The binder in this study covers a patch of a low molecular weight protein arginine phosphatase from Caldalkalibacillus. Part of the patch is helical and largely hydrophobic, and the rest is made of loops carrying polar and charged groups. Our 82-residue minibinder meets it with its second and third helices.

Target: MKHILFVCTGNTCRSPLAESLLRHKAPELFHVQSAGIAAVEGGAAAEHVQRLLAEQGVQLDHQSQNVSPELMEWADLILTMTAAHQAILQDMYPEKKDTIYPLKKYVDPNCEQVNIMDPFGGDYHIYKFTMEEIDALLEQLKAKHMDE

Starting binder: QKLSFKSVKSFEEFLTSLIKIIKYLLKNAKFSKKVRERLEFLLRSAKVQRKNLHNPEFRREFQKSTPFIVKDIVEKIKKELQ

The two are predicted to dock like this:
């Protein structure tokens, strides 16, 4: 099974959504974790994230954590929410450079918009929109690795 | 909770000051291995952010993380000084 690490800024919105949704979709293909560039350790996922995942029947078991050498070594593939996150991680972990991609670009190398917009500070509808975008990308990710 | 920056220049000045502070702490204070690694990560992150200030998408993402970065640094310093 492939080890996937999702990275966003705070590890409360985008990356917990991606982690929980992928674990739900394809537990037979992936071991999944998520982390932040600037997380408050031990924090909960945002309330809208908790509500959205509960509505989908998707289990959320989350404590926010920062990217660490241990997580980077554990991961086979690091999928970032934005190119900015990729840039930081590639600078910090140059030996892992070829395993770090924006999620959108990894599943669609020809995409024009590489970044998943941060819903932080938005209402339920903004979070739902972000979840649906991530969910569609994760279906493509699953399909990409189906024969592995 | 959220720091706000009126211009690219003011954010650049903030990042420059942050880089100087973290460098000073790493050089002049003794920290546990875990705290030192986190400060080194934050130092490298701030440099990448400063290098990419012209890109509005990068700037938008980085400015949102700033209050959490400041809080993380303050908490690390307080913990090590007790």
């Amino acid at each position: 099974m492939k080890h996937i690490l999702f990275v966003c800024t705070g590890n409360t919105c985008r990356s917990p959504l991606a982690e929980s949704l992928l674990r739900h979709k394809a537990p037979e293909l992936f071991h999944v974790q998520s982390a932040g560039i600037a997380a408050v350790e031990g924090g909960a996922a945002a309330e809208h994230v908790q509500r959205l995942l509960a509505e989908q029947g998707v289990q959320l078991d989350h404590q926010s954590q920062n990217v660490s050498p241990e997580l980077m070594e554990w991961a086979d593939l690091i999928l970032t929410m934005t190119a900015a996150h990729q840039a930081i991680l590639q600078d910090m972990y140059p030996e892992k450079k070829d395993t770090i991609y924006p999620l959108k670009k990894y599943v669609d190398p020809n995409c024009e918009q590489v970044n998943i917009m941060d819903p932080f500070g938005g209402d339920y509808h903004i979070y739902k929109f972000t979840m649906e975008e991530i969910d569609a990308l994760l279906e493509q990710l699953k399909a990409k690795h189906m024969d592995e | 909770q959220k720091l706000s920056f009126k211009s690219v220049k003011s954010f650049e000045e903030f990042l420059t000051s942050l880089i100087k502070i973290i460098k000073y702490l790493l050089k002049n204070a003794k920290f546990s291995k875990k705290v030192r690694e986190r400060l080194e990560f934050l130092l490298r992150s701030a440099k990448v952010q400063r290098k990419n200030l012209h890109n509005p998408e990068f700037r938008r993402e980085f400015q949102k993380s700033t209050p959490f970065i400041v809080k993380d640094i303050v908490e690390k310093i307080k913990k090590e000084l007790q």

All structures and binding effects here are computed, not measured. Each mutant changes one binder residue in the parent, meaning the best design so far.

## R38H

The binder's R38 hydrogen-bonds to the target's I37 backbone and to N66, which it also rests against. Would we expect R38H to bind less well than the parent?

Result: Yes, weaker binding is predicted. The mutant has no reliable placement on the target. Histidine may be too short to bridge both partners.

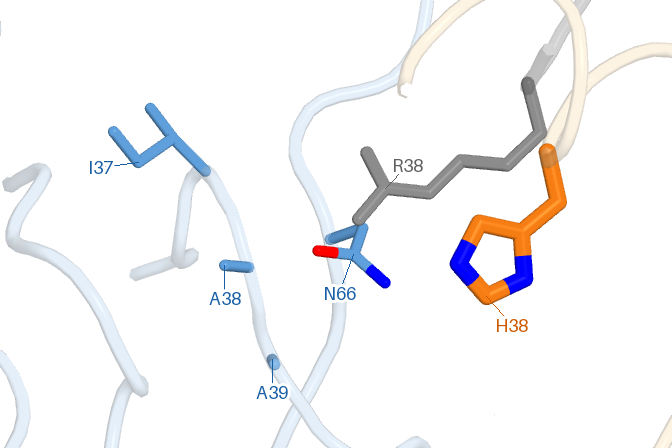
R38H near target I37, A38, A39 and N66, with the old side chain gray, the new one orange and target residues blue. Dashes in these pictures mark polar contacts in a single prediction; the text goes by what most predictions agree on, which may be fewer bonds.

## R38S

Serine now replaces that arginine, the link to target I37 and N66. Should R38S go into affinity maturation?

Result: No, it is predicted to undermine binding. The modelled complex is uncertain. Serine can hydrogen-bond, but probably lacks the reach needed here.

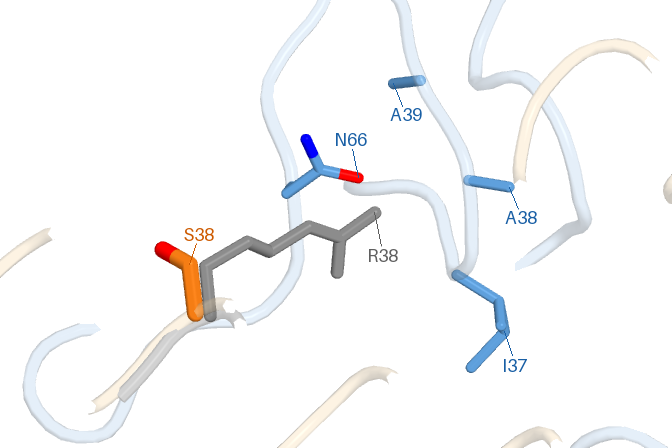
R38S, overlaid on the earlier design's pose, near target I37, A38, A39 and N66.

## R44W

The binder's R44 forms a salt bridge and a backbone hydrogen bond with target D91, and leans on M92. Does R44W improve recognition of the target?

Result: No, predicted recognition worsens. No trustworthy arrangement emerges, and the bulky indole may fit poorly beside D91.

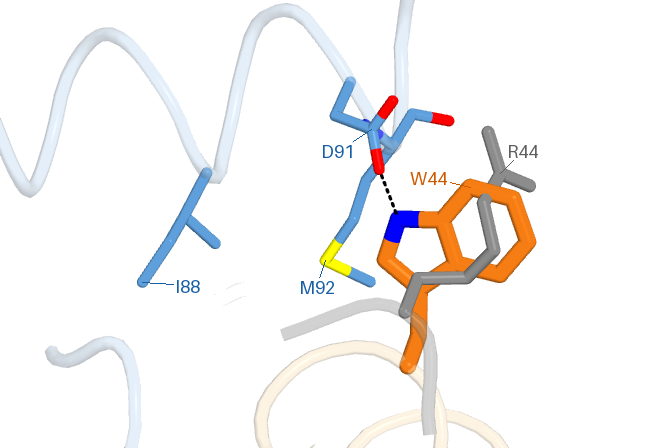
R44W near target I88, D91 and M92.

## F62I

On helix 3, the binder's F62 sits against target A84 and I88. Does F62I reduce predicted affinity?

Result: Yes, computed affinity falls, and the binder's position becomes doubtful. Isoleucine is also hydrophobic, so the ring's size and flat shape probably matter.

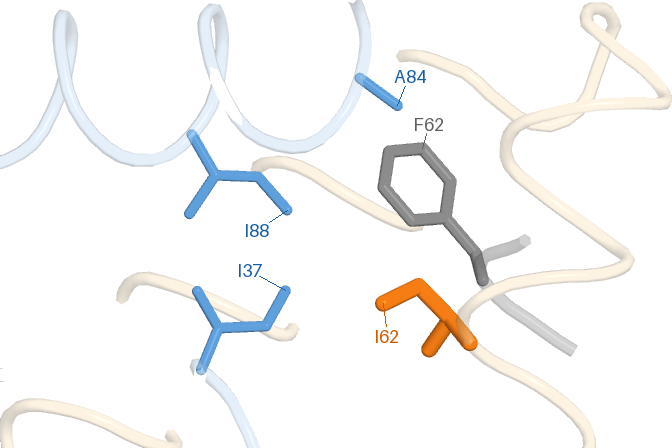
F62I near target I37, A84 and I88.

## R44H

Histidine replaces the arginine that pairs with target D91 and touches M92. Would R44H help or hurt the interaction?

Result: It is predicted to help, and R44H becomes the parent. H44 hydrogen-bonds to D91 and nestles against D91 and M92, while binder F41 gains contact with target Y93. The salt bridge is gone, suggesting that a compact polar fit counts for more than charge here.

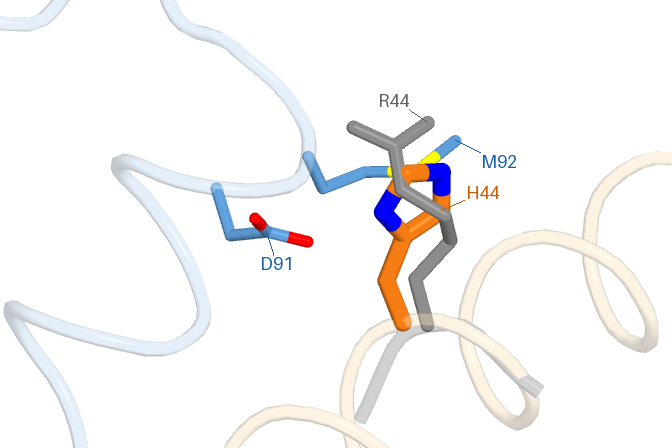
R44H near target D91 and M92.

## K34L

The binder's K34, on helix 2, has no lasting contact with the target. Is the effect of K34L on computed affinity positive, negative or null?

Result: Negative, in the prediction. Leucine makes no lasting contact either, so the contacts leave this loss unexplained.

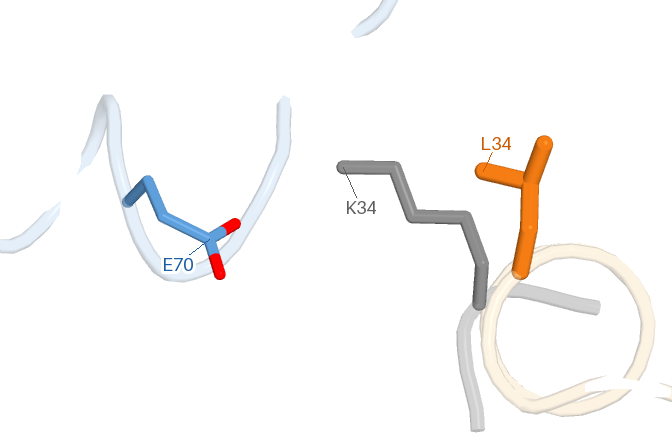
K34L shown with target E70.

## E61K

The binder's E61 hydrogen-bonds to target T9 and H85 and forms a salt bridge with R14, though it also lies near the like-charged D118. Is E61K expected to bind less well than the parent?

Result: Yes, much weaker binding is predicted, with no dependable pose. Lysine cannot accept hydrogen bonds as a carboxylate does, and its charge probably repels R14.

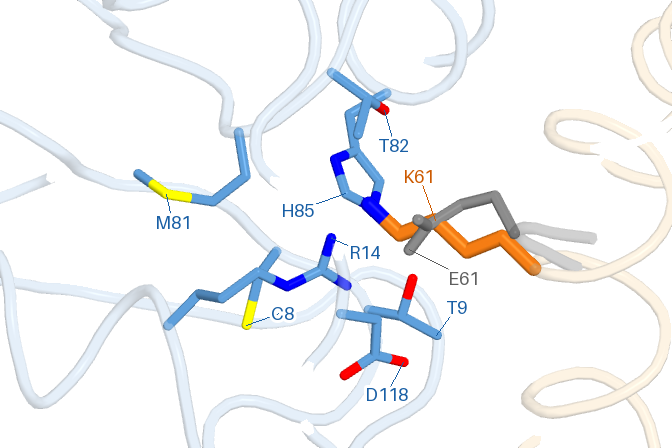
E61K, overlaid on the earlier design's pose, near target T9, R14, H85 and D118.

## E61M

Methionine puts a neutral side chain in place of the glutamate held by target T9, R14 and H85. Is E61M worth taking into affinity maturation?

Result: No, modelled binding suffers badly, and the placement is unreliable. Since no positive charge is added, losing the carboxylate seems costly in itself.

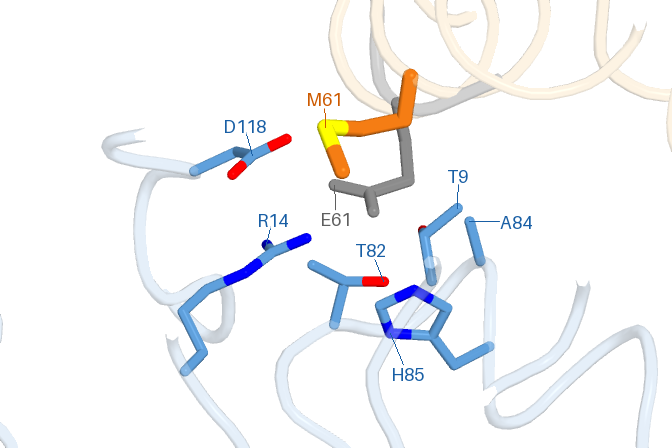
E61M, overlaid on the earlier design's pose, near target T9, R14, H85 and D118.

## D72E

The binder's D72, on helix 3, makes no consistent target contact. Does D72E improve recognition?

Result: Yes, predicted recognition improves, and D72E joins R44H in the parent. The longer side chain just grazes target N66, too little contact to explain the gain with any confidence.

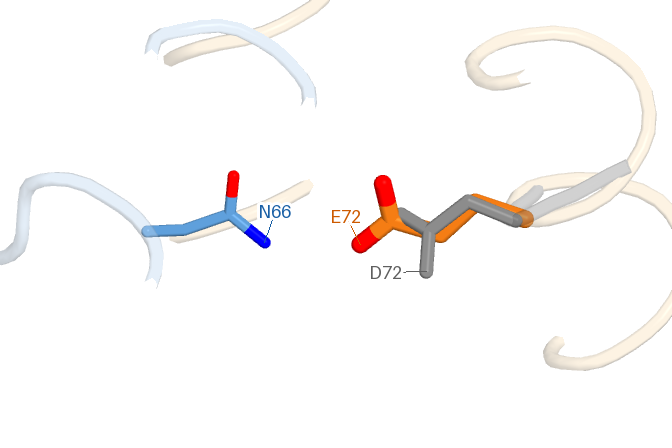
D72E near target N66.

## H44I

The parent's H44 hydrogen-bonds to target D91 and rests on M92. Does H44I lower predicted affinity?

Result: Yes, computed affinity drops sharply. Isoleucine still lies against D91 and M92, but makes no hydrogen bond. Packing alone appears insufficient here.

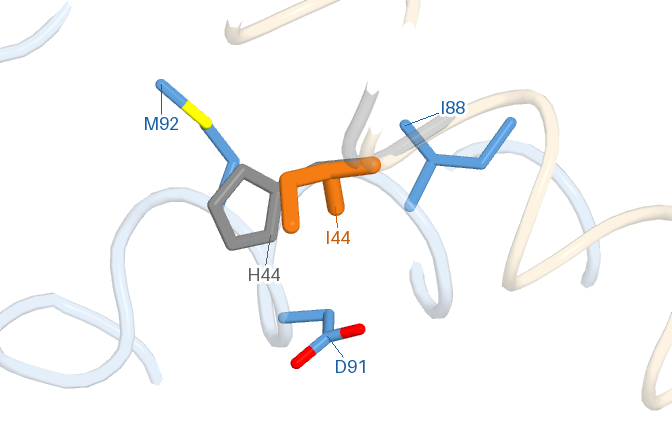
H44I near target I88, D91 and M92.

## E61R

Arginine replaces binder E61, which bonds with target T9, R14 and H85 and touches A84. Would E61R help or hurt?

Result: It is predicted to hurt greatly, leaving no convincing bound arrangement. Any attraction to target D118 seems unable to offset losing the carboxylate and putting a positive charge near R14.

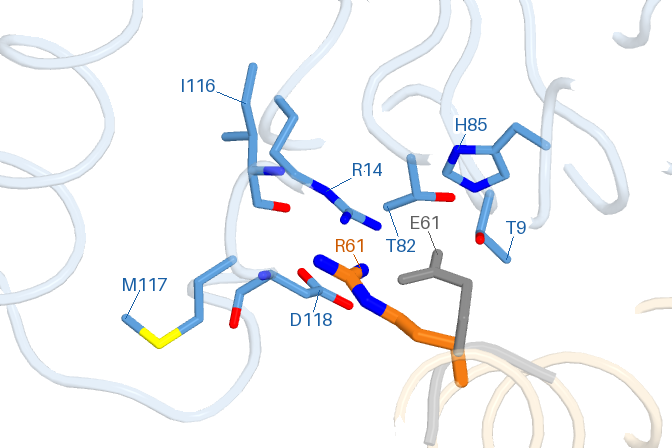
E61R, overlaid on the earlier design's pose, near target T9, R14, H85 and D118.

## H44Y

Tyrosine offers a different polar ring in place of binder H44, the partner of target D91 and M92. Is the effect of H44Y positive, negative or null?

Result: Strongly negative, as modelled, and the pose is uncertain. Like tryptophan, tyrosine may be too large and rigid to bring its polar group to D91.

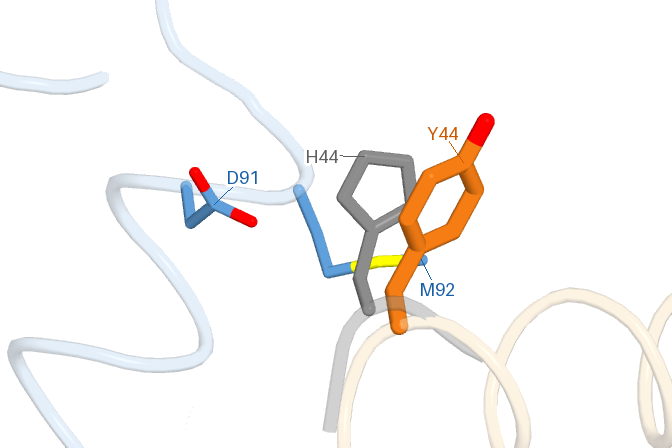
H44Y near target D91 and M92.

## V48W

The binder's V48 tucks against target A87, I88 and D91. Would we expect V48W to bind less well than the parent?

Result: Yes, weaker binding is predicted. Tryptophan touches the same residues, but binder F41 loses contact with target I88 and L89, and binder S45 with I88. The big ring probably props helix 2 away from the surface.

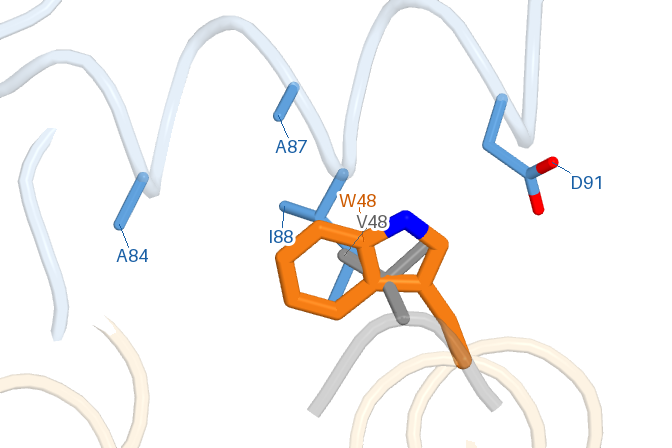
V48W near target A84, A87, I88 and D91.

## R38Q

Glutamine replaces the binder arginine that bonds to the target's I37 backbone and N66. Does R38Q belong in affinity maturation?

Result: No, it is predicted to undermine binding severely, and no placement is reliable. Glutamine, histidine and serine all lack arginine's length and guanidinium group, either of which may be essential.

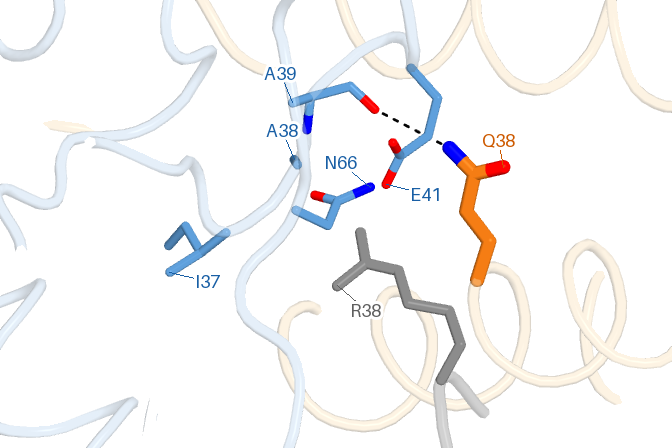
R38Q near target I37, A38, A39, E41 and N66.

## E61K with D72E present

Lysine again replaces the glutamate bonded to target T9, R14 and H85, this time in a parent carrying D72E. Does E61K improve recognition here?

Result: No, predicted recognition is again far worse, with the complex poorly defined. The need for a carboxylate seems to persist in this background.

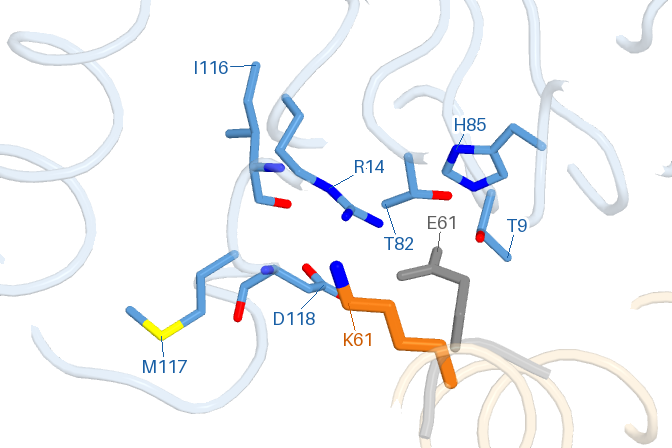
E61K, overlaid on the earlier design's pose, near target T9, R14, H85 and D118.

## S65Y

The binder's S65 only brushes target T9 and A38. Does S65Y reduce computed affinity?

Result: No, predicted affinity rises, and the mutation is kept. Y65 lies against target T9 and F120 and hydrogen-bonds to D118, while binder F68 regains contact with F120. The ring likely fills space that serine leaves open, with its hydroxyl reaching a polar partner.

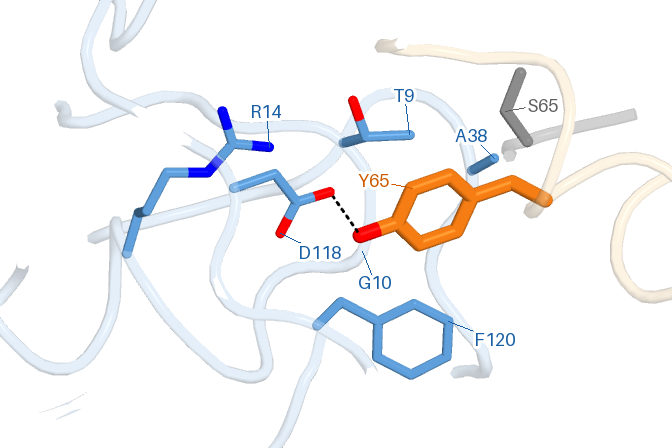
S65Y near target T9, G10, R14, A38, D118 and F120.

## What this target wants

The best design carries R44H, S65Y and D72E. It is predicted to bind far better than the starting binder, with a confidently modelled interface.

Final binder: QKLSFKSVKSFEEFLTSLIKIIKYLLKNAKFSKKVRERLEFLLHSAKVQRKNLHNPEFRREFQKYTPFIVKEIVEKIKKELQ

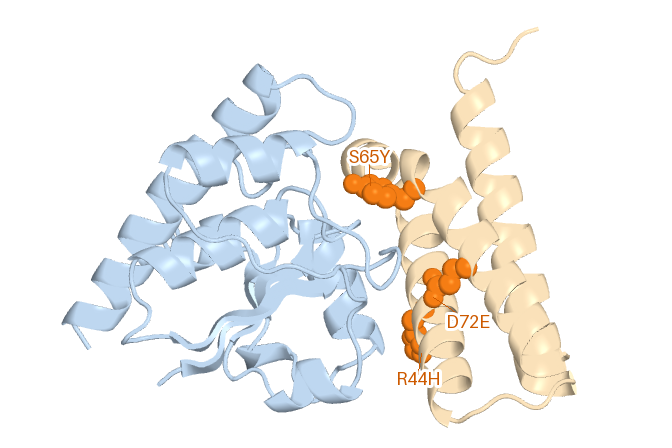
The final complex, with the target pale blue, the binder pale orange and the changed side chains as orange spheres.

The predictions favor two charged anchors on the binder: R38, reaching the target's I37 backbone and N66, and E61, engaging T9, R14 and H85. At binder position 44, they favor a compact hydrogen-bonding ring beside target D91.

Binder F41, V48, F58 and F62 supply the hydrophobic packing, much of it around target A84, A87 and I88. Of those mutated, 62 prefers phenylalanine to isoleucine, and 48 prefers valine to tryptophan. Tyrosine is favored at binder position 65, where it joins K64 and F68 around target D118 and F120. Binder E72 and K34 are also preferred, for reasons the contacts do not reveal.

The computed results argue against shortening 38, putting a positive or hydrophobic side chain at 61, using a large ring or a purely hydrophobic residue at 44, and crowding 48.